# Designing a minibinder for a RES domain-containing protein

The target is a RES domain-containing protein from Microbacteriaceae, possibly a single domain of it. Its binding site lies on helices and mixes aromatic, polar and charged side chains.

Target sequence: MLEVLGAARPGVLMFRHTGVFDRARLTVSYVLDPAEHESRLANGMGAETDEYLLAGLLTLPVDDIAPVDARFVKLLSTRKASRAVTIVNDPDGGAWGRRLLGSPVEVIEIEAESMDAAHRWTGYGPRLARTAGGIETFELTKAAHYGIGIVTPDGQRLLEPSTSRPLRWTSARWRFAELVYAQFRELGG

Starting binder, 64 residues: MFSENEEKIWDKLKELYDLLVNGKDKDTEEVIKIIRELKKLAKNEEDYSMVKNIIKHIFEAAKQ

Folding the sequences together gives this model.
């Protein structure tokens, strides 16, 4: 179920759970953003998993009002977007907006049932592949090439995953973080 | 998931590994054949770099 791994720093907790994400069974470890979580609770909000909405939000700064990209004016002006963005429409069809949401979690590790399954999640965070026990040198070489760590069923880490952070925060990565958060909320978090 | 071409490349790299690391006989013709097939499978600079690097590791492993 939902496991508390400890504190990343005072007042900031780390969690772990297993769930299904886009038809893949994953065990995810993550840091909860307490301010974002508290804000969502106060406003009666859950996770926002609409990737197109998230893409629109990424074109806006969190701290300031900016012109809305013409591609997203209609979407961000809808009632369903009203909790995620403050928007002011111009008479001539343009708009100005301020994003109200950030990511509720930072994904730390994504553990999959196999190396093939872990490879699917390239770009979403550090990845682990579960093995039955040991691993042959050739397979370890393959895992190292892709930066995929290796873990046994009893938690022994035979190879650490690459910890290089992705260069881009994309709507796909944000949507995944929102899926993790949705399940965190369902599990009583 | 690994793409079909990635799987083909890794299958051929495994054949090379088995031949050089696990085999008792050095079959020079088969080694050359596998390397040629790997070069044909590499479709871009990323593939080519991966193949060269992993072949290097295989030959290093074969020395032990």
């Amino acid at each position: 179920m939902l496991e508390v791994l400890g504190a990343a720093r005072p007042g900031v907790l780390m969690f772990r759970h297993t769930g299904v994400f886009d038809r893949a069974r994953l065990t995810v470890s993550y840091v909860l953003d307490p301010a974002e979580h508290e804000s969502r609770l106060a406003n009666g909000m859950g996770a926002e998993t609409d990737e197109y909405l998230l893409a629109g939000l990424l074109t806006l700064p969190v701290d300031d009002i900016a012109p809305v990209d013409a591609r997203f004016v209609k979407l961000l002006s809808t009632r369903k977007a009203s909790r995620a963005v403050t928007i002011v429409n111009d008479p001539d069809g343009g708009a100005w907006g301020r994003r109200l949401l950030g990511s509720p979690v930072e994904v730390i590790e994504i553990e999959a049932e196999s190396m093939d399954a872990a490879h699917r999640w390239t770009g979403y965070g550090p990845r682990l592949a579960r093995t039955a026990g040991g691993i042959e040198t050739f397979e370890l070489t393959k895992a190292a090439h892709y930066g995929i760590g290796i873990v046994t069923p009893d938690g022994q880490r035979l190879l650490e995953p690459s910890t290089s952070r992705p260069l881009r925060w994309t709507s796909a990565r944000w949507r995944f973080a929102e899926l993790v958060y949705a399940q965190f909320r369902e599990l009583g978090g | 998931m690994f793409s079909e071409n990635e799987e083909k490349i890794w299958d051929k790299l495994k054949e090379l590994y088995d031949l050089l690391v696990n085999g008792k006989d050095k079959d020079t013709e088969e080694v050359i054949k596998i390397i040629r097939e790997l070069k044909k499978l590499a479709k871009n600079e990323e593939d080519y770099s991966m193949v060269k690097n992993i072949i290097k590791h295989i030959f290093e492993a074969a020395k032990q």

All structures and outcomes here come from computed models of the complex, not from measurements. Each round mutates the incumbent, meaning the best design so far.

## Round 1: W10D

Problem: Would W10D likely compromise the binder's hold on the target?

Solution: Yes, the predicted hold is far weaker. In binder helix 1, Trp10 lies against target Phe138, Lys142, His145 and Tyr146 and hydrogen-bonds to Tyr146. With aspartate, the model finds no reliable binding position. A small, charged side chain probably cannot replace a broad ring on this largely aromatic surface. Trp10 stays.

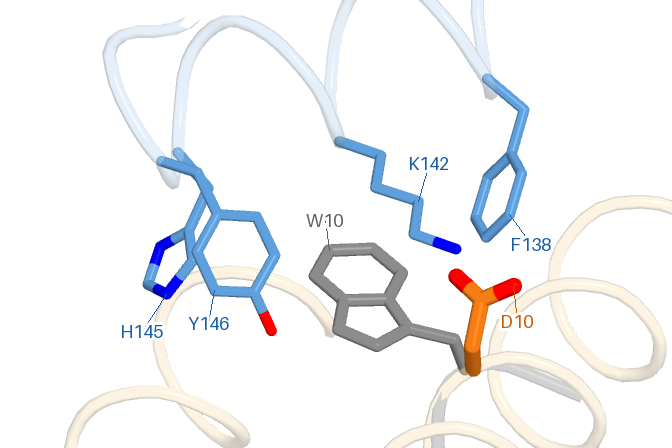
W10D overlaid on the incumbent's pose, with the old side chain gray, the new one orange, and target Phe138, Lys142, His145 and Tyr146 blue. Each close-up shows one of several predicted models, with close polar atoms joined by dashes; only those that persist from model to model count as bonds in the text.

## Round 2: K14N

Problem: Choose one label for K14N: beneficial, detrimental or neutral.

Solution: Strongly detrimental, by prediction. Both lysine and asparagine at this helix 1 position touch target Phe138, so the contacts leave the loss unexplained. Lysine's longer hydrocarbon stem may cover the ring better, or support the helix better. Lys14 is retained.

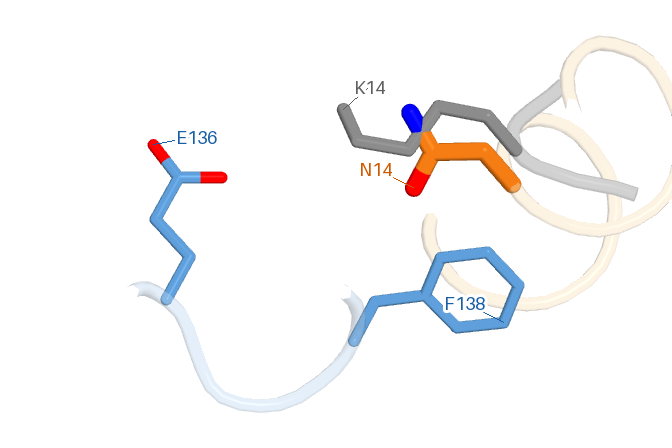
K14N beside target Glu136 and Phe138.

## Round 3: M1H, K14Y and Y17F

Problem: Can M1H, K14Y and Y17F together be regarded as beneficial for engaging the target?

Solution: No, they are predicted to be very detrimental. In the binder's opening loop, His1 keeps methionine's packing and backbone hydrogen bond with target Asp116, adding another hydrogen bond there and contact with target Arg120. In helix 1, Tyr14 and Phe17 meet target Phe138 as their predecessors do. These contacts do not explain the decline, and no mutation can be singled out. All are dropped.

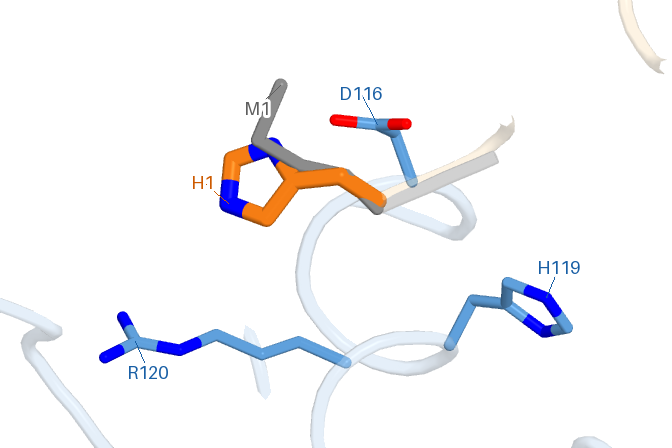
M1H near target Asp116, His119 and Arg120.

## Round 4: K14W, Y17F and I54A

Problem: How do K14W, Y17F and I54A affect the thermodynamic favourability of binding?

Solution: It falls steeply in the prediction. Binder Lys14 and Tyr17 rest on target Phe138, while Ile54 in helix 3 only grazes target Thr141 and His145. The variant cannot be placed with confidence. Crowding around Phe138 or poorer support for helix 3 could contribute, but the effects cannot be separated. The incumbent stands.

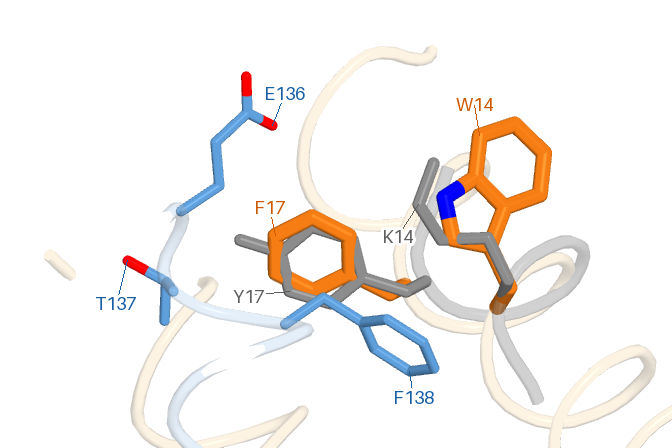
Y17F and K14W with target Glu136, Thr137 and Phe138.

## Round 5: K14P

Problem: Tell me whether K14P affects how the binder binds the target.

Solution: It seems to: modelled binding weakens greatly. The incumbent sets Lys14 against target Phe138, whereas the variant has no dependable docking arrangement. Proline lacks the backbone hydrogen that helices use for bonding, so it may distort helix 1. It is discarded.

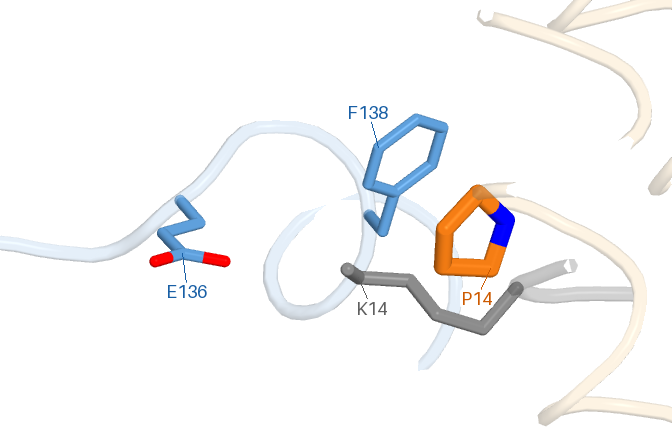
K14P next to target Glu136 and Phe138.

## Round 6: F2I

Problem: A basic question: what does F2I do to affinity for the target?

Solution: It reduces predicted affinity. From the binder's opening loop, Phe2 contacts target Met115, Asp116, His119, Lys142 and Tyr146, with a backbone hydrogen bond to Asp116. Isoleucine reaches only His119 and Tyr146, and binder Met1 also loses its hold on Asp116.

Binder Glu6 gains packing and a hydrogen bond with target Tyr146, and binder Glu7 forms a salt bridge with target Lys142. These apparently cannot make up for a flat ring that seats the loop, so Phe2 stays.

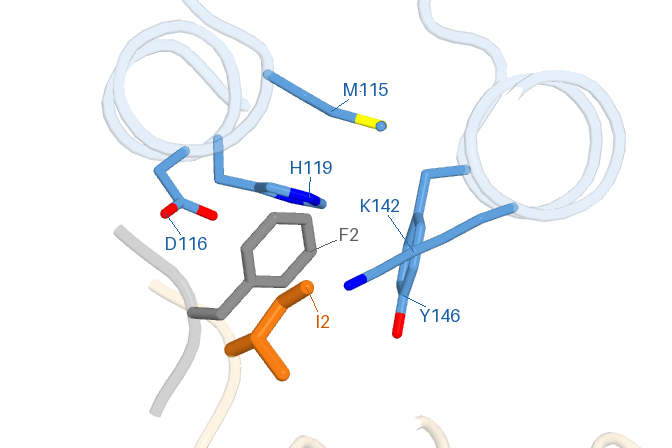
F2I among target Met115, Asp116, His119, Lys142 and Tyr146.

## Round 7: M50Y

Problem: Is M50Y likely to loosen the binder's grip?

Solution: Yes, a looser grip is expected. In helix 3, tyrosine leans on target His145 as methionine does. Binder Glu6 gains a hydrogen bond to target Tyr146, while binder Met1 loses its packing against target Asp116. The rigid ring may fit less easily than flexible methionine and shift the binder. Met50 is kept.

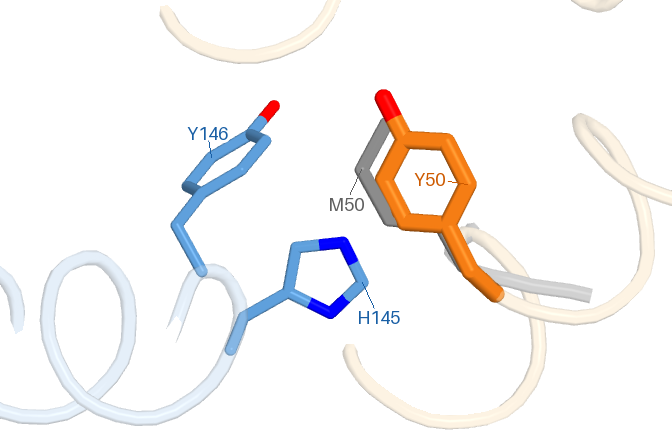
M50Y beside target His145 and Tyr146.

## Round 8: E6I, K14L and M50F

Problem: Which label suits E6I, K14L and M50F together: beneficial, detrimental or neutral?

Solution: Detrimental, by a large computed margin. In the incumbent, Glu6 of helix 1 brushes target His119 and Tyr146, Lys14 meets target Phe138, and Met50 meets target His145. The variant yields no trustworthy complex, so the cause is unresolved. Extra hydrophobicity alone seems insufficient at this site. None is carried forward.

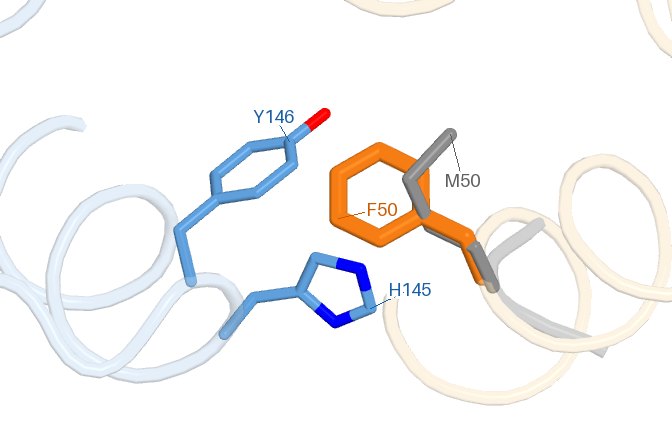
M50F overlaid on the incumbent's pose, with target His145 and Tyr146.

## Round 9: M1G

Problem: Can M1G be considered beneficial for target engagement?

Solution: Yes, it is predicted to be beneficial. At the binder's N-terminus, glycine gives up methionine's packing against target Asp116 but preserves the hydrogen bond between their backbones. The backbone therefore seems to be what matters here, and glycine's flexibility may let it settle more comfortably. The M1G variant becomes the incumbent.

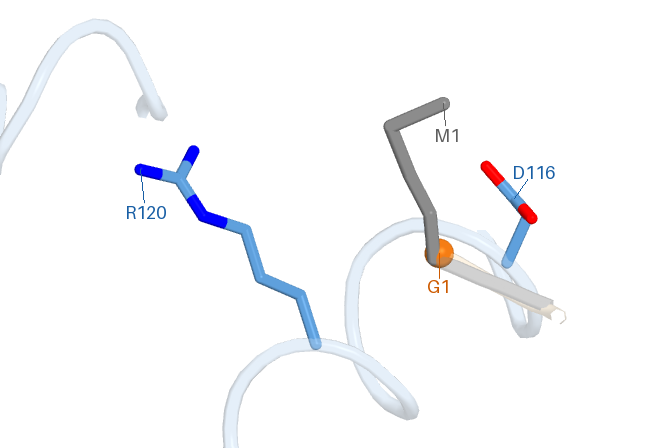
M1G near target Asp116 and Arg120.

## Round 10: F2I, W10L and M50L

Problem: What happens to the favourability of binding with F2I, W10L and M50L?

Solution: It drops sharply in the model. Binder Ile2 again reaches only target His119 and Tyr146. Binder Leu10 keeps target Lys142 and Tyr146 but loses Phe138, His145 and tryptophan's hydrogen bond. Binder Leu50 touches target Tyr146 as well as His145.

The backbone bond from binder Gly1 moves from target Asp116 to His119, and binder Glu6 and Asn53 gain hydrogen bonds to target Tyr146 and His145, respectively. Lost aromatic coverage is a plausible cause, consistent with rounds 1 and 6, though this round isolates nothing. The incumbent is unchanged.

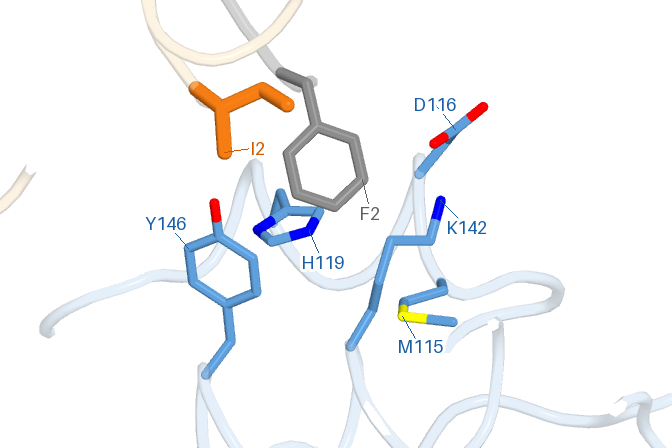
F2I with target Met115, Asp116, His119, Lys142 and Tyr146.

## Round 11: M50H

Problem: Tell me whether M50H makes a difference to binding.

Solution: It appears to: predicted binding weakens. Histidine loses methionine's contact with target His145 and finds no lasting partner. Binder Ile54 and Ile58 now reach target His145 and Phe138, respectively, and binder Glu6 hydrogen-bonds to target Tyr146, without offsetting the loss. Together with M50Y, this suggests that a flexible, nonpolar chain suits the position better than a ring. Met50 remains.

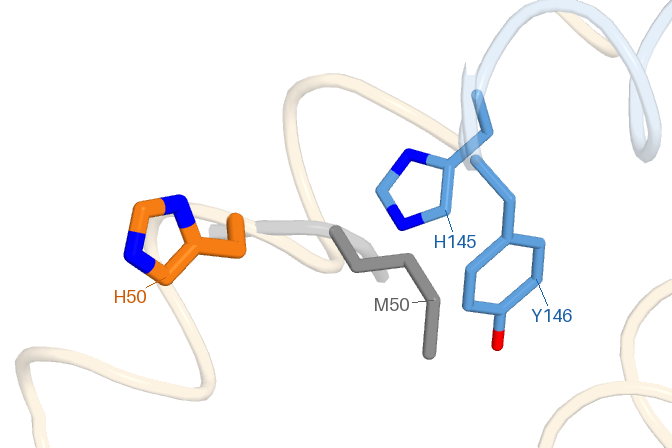
M50H near target His145 and Tyr146.

## Round 12: Y17W, I35T and N53K

Problem: Put simply, what do Y17W, I35T and N53K do to affinity?

Solution: They raise predicted affinity. In helix 1, Trp17 keeps tyrosine's contact with target Phe138 and extends to target Thr137. Position 35 in helix 2 has no persistent target contact before or after. In helix 3, Lys53 skims target His145, where asparagine has no stable contact. The larger ring at position 17 is a plausible explanation, but no variant tests it alone. All three mutations join M1G in the new incumbent.

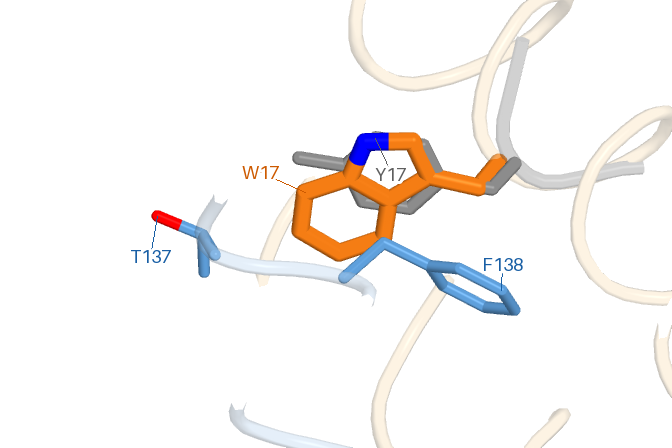
Y17W beside target Thr137 and Phe138.

## Round 13: L20A, K39Q and L41H

Problem: Would L20A, K39Q and L41H likely compromise the binder's hold?

Solution: Yes, the modelled hold weakens. Position 20 in helix 1 and positions 39 and 41 in helix 2 make no sustained target contact in either design, so the interface offers no explanation. Replacing the leucines might disturb the binder's own packing. The set is dropped.

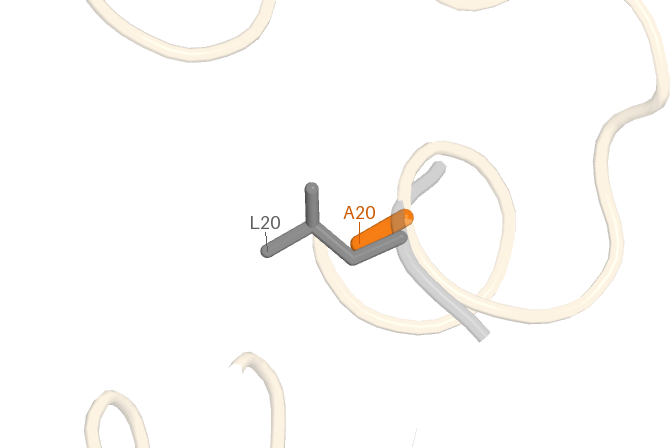
L20A, with no target residue close enough to draw.

## Round 14: V31I

Problem: Is V31I best labelled beneficial, detrimental or neutral?

Solution: Neutral, according to the prediction. Neither valine nor isoleucine at this helix 2 position engages the target consistently, and the binder presumably accommodates the extra carbon. The incumbent keeps Val31.

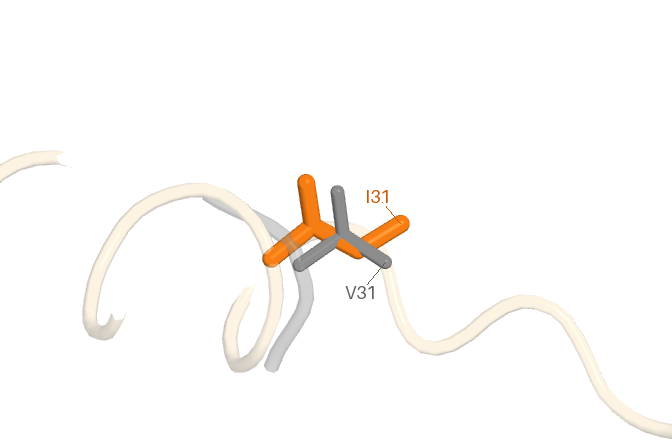
V31I, with no target residue within drawing range.

## Round 15: T28R

Problem: Does T28R count as beneficial for engaging the target?

Solution: No, it is computed to be about inconsequential. Arginine adds length and positive charge to helix 2 but, like threonine, has no regular partner on the target. Thr28 stays.

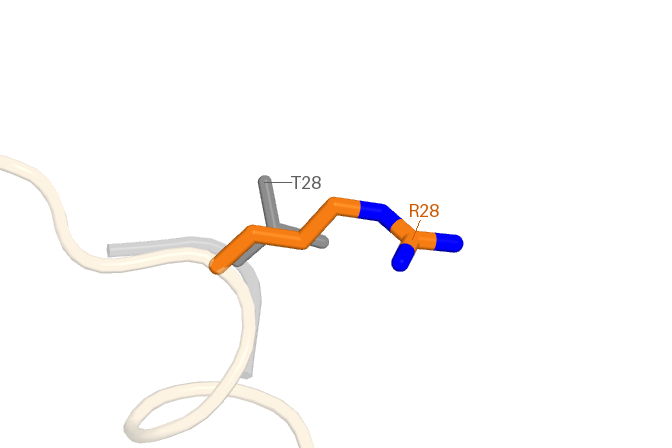
T28R, too far from the target for its residues to appear.

## Round 16: K26L

Problem: How is the thermodynamic favourability of binding affected by K26L?

Solution: It is essentially unaffected in the model. This binder loop position has no enduring target contact with either side chain, which probably explains why losing the charge matters little. Lys26 is retained.

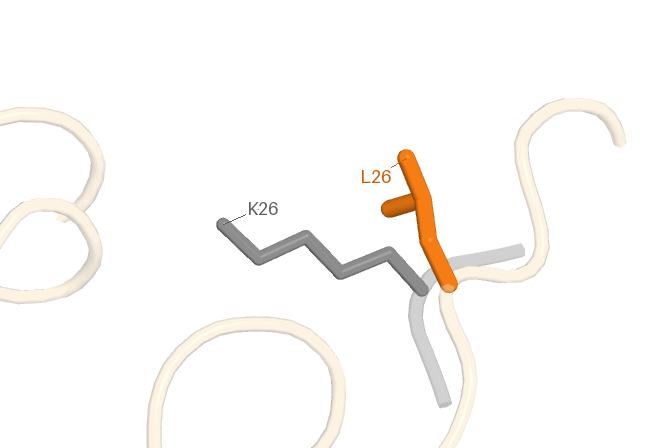
K26L, with no target residue near enough to show.

## The design with M1G, Y17W, I35T and N53K

The best design overall comes from round 12. It is predicted to bind far better than the starting design, and its interface is modelled with confidence.

Final sequence: GFSENEEKIWDKLKELWDLLVNGKDKDTEEVIKITRELKKLAKNEEDYSMVKKIIKHIFEAAKQ

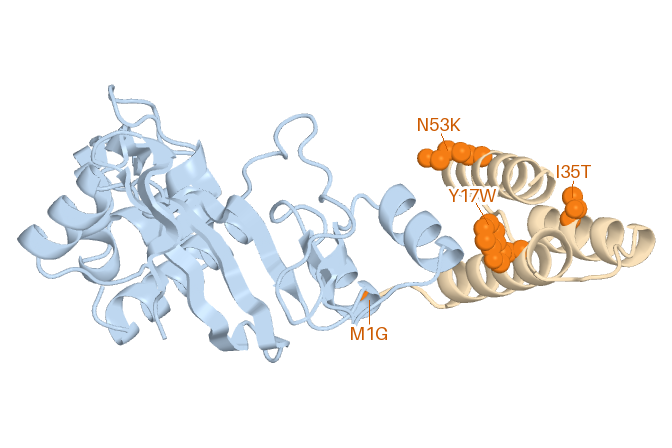
The final complex, with the target pale blue, the binder pale orange, and side chains that differ from the start as orange spheres.

## What this target wants from a binder

The predictions favour broad aromatic side chains at binder positions 2 and 10. Phe2 spans the target from Met115, Asp116 and His119 across to Lys142 and Tyr146. Trp10 covers target Phe138, Lys142, His145 and Tyr146, and hydrogen-bonds to the last. At position 1, glycine is preferred to methionine and suffices for the backbone bond to target Asp116.

Around target Phe138, the favoured design presents Leu13, Lys14 and Trp17, although the evidence for Trp17 is shared with Thr35 and Lys53. Flexible Met50 suits target His145. In the final model, binder Glu6 also hydrogen-bonds to target His119, and binder His57 to target Thr141, though neither is tested alone.

The predictions argue against shrinking Phe2 or Trp10, placing a ring at position 50, or replacing Lys14, most directly with asparagine or proline. New hydrogen bonds alone do not guarantee better predicted binding. Away from the interface, the single mutations tried change little, while the set that removes Leu20 and Leu41 fares worse, so possible core residues deserve caution.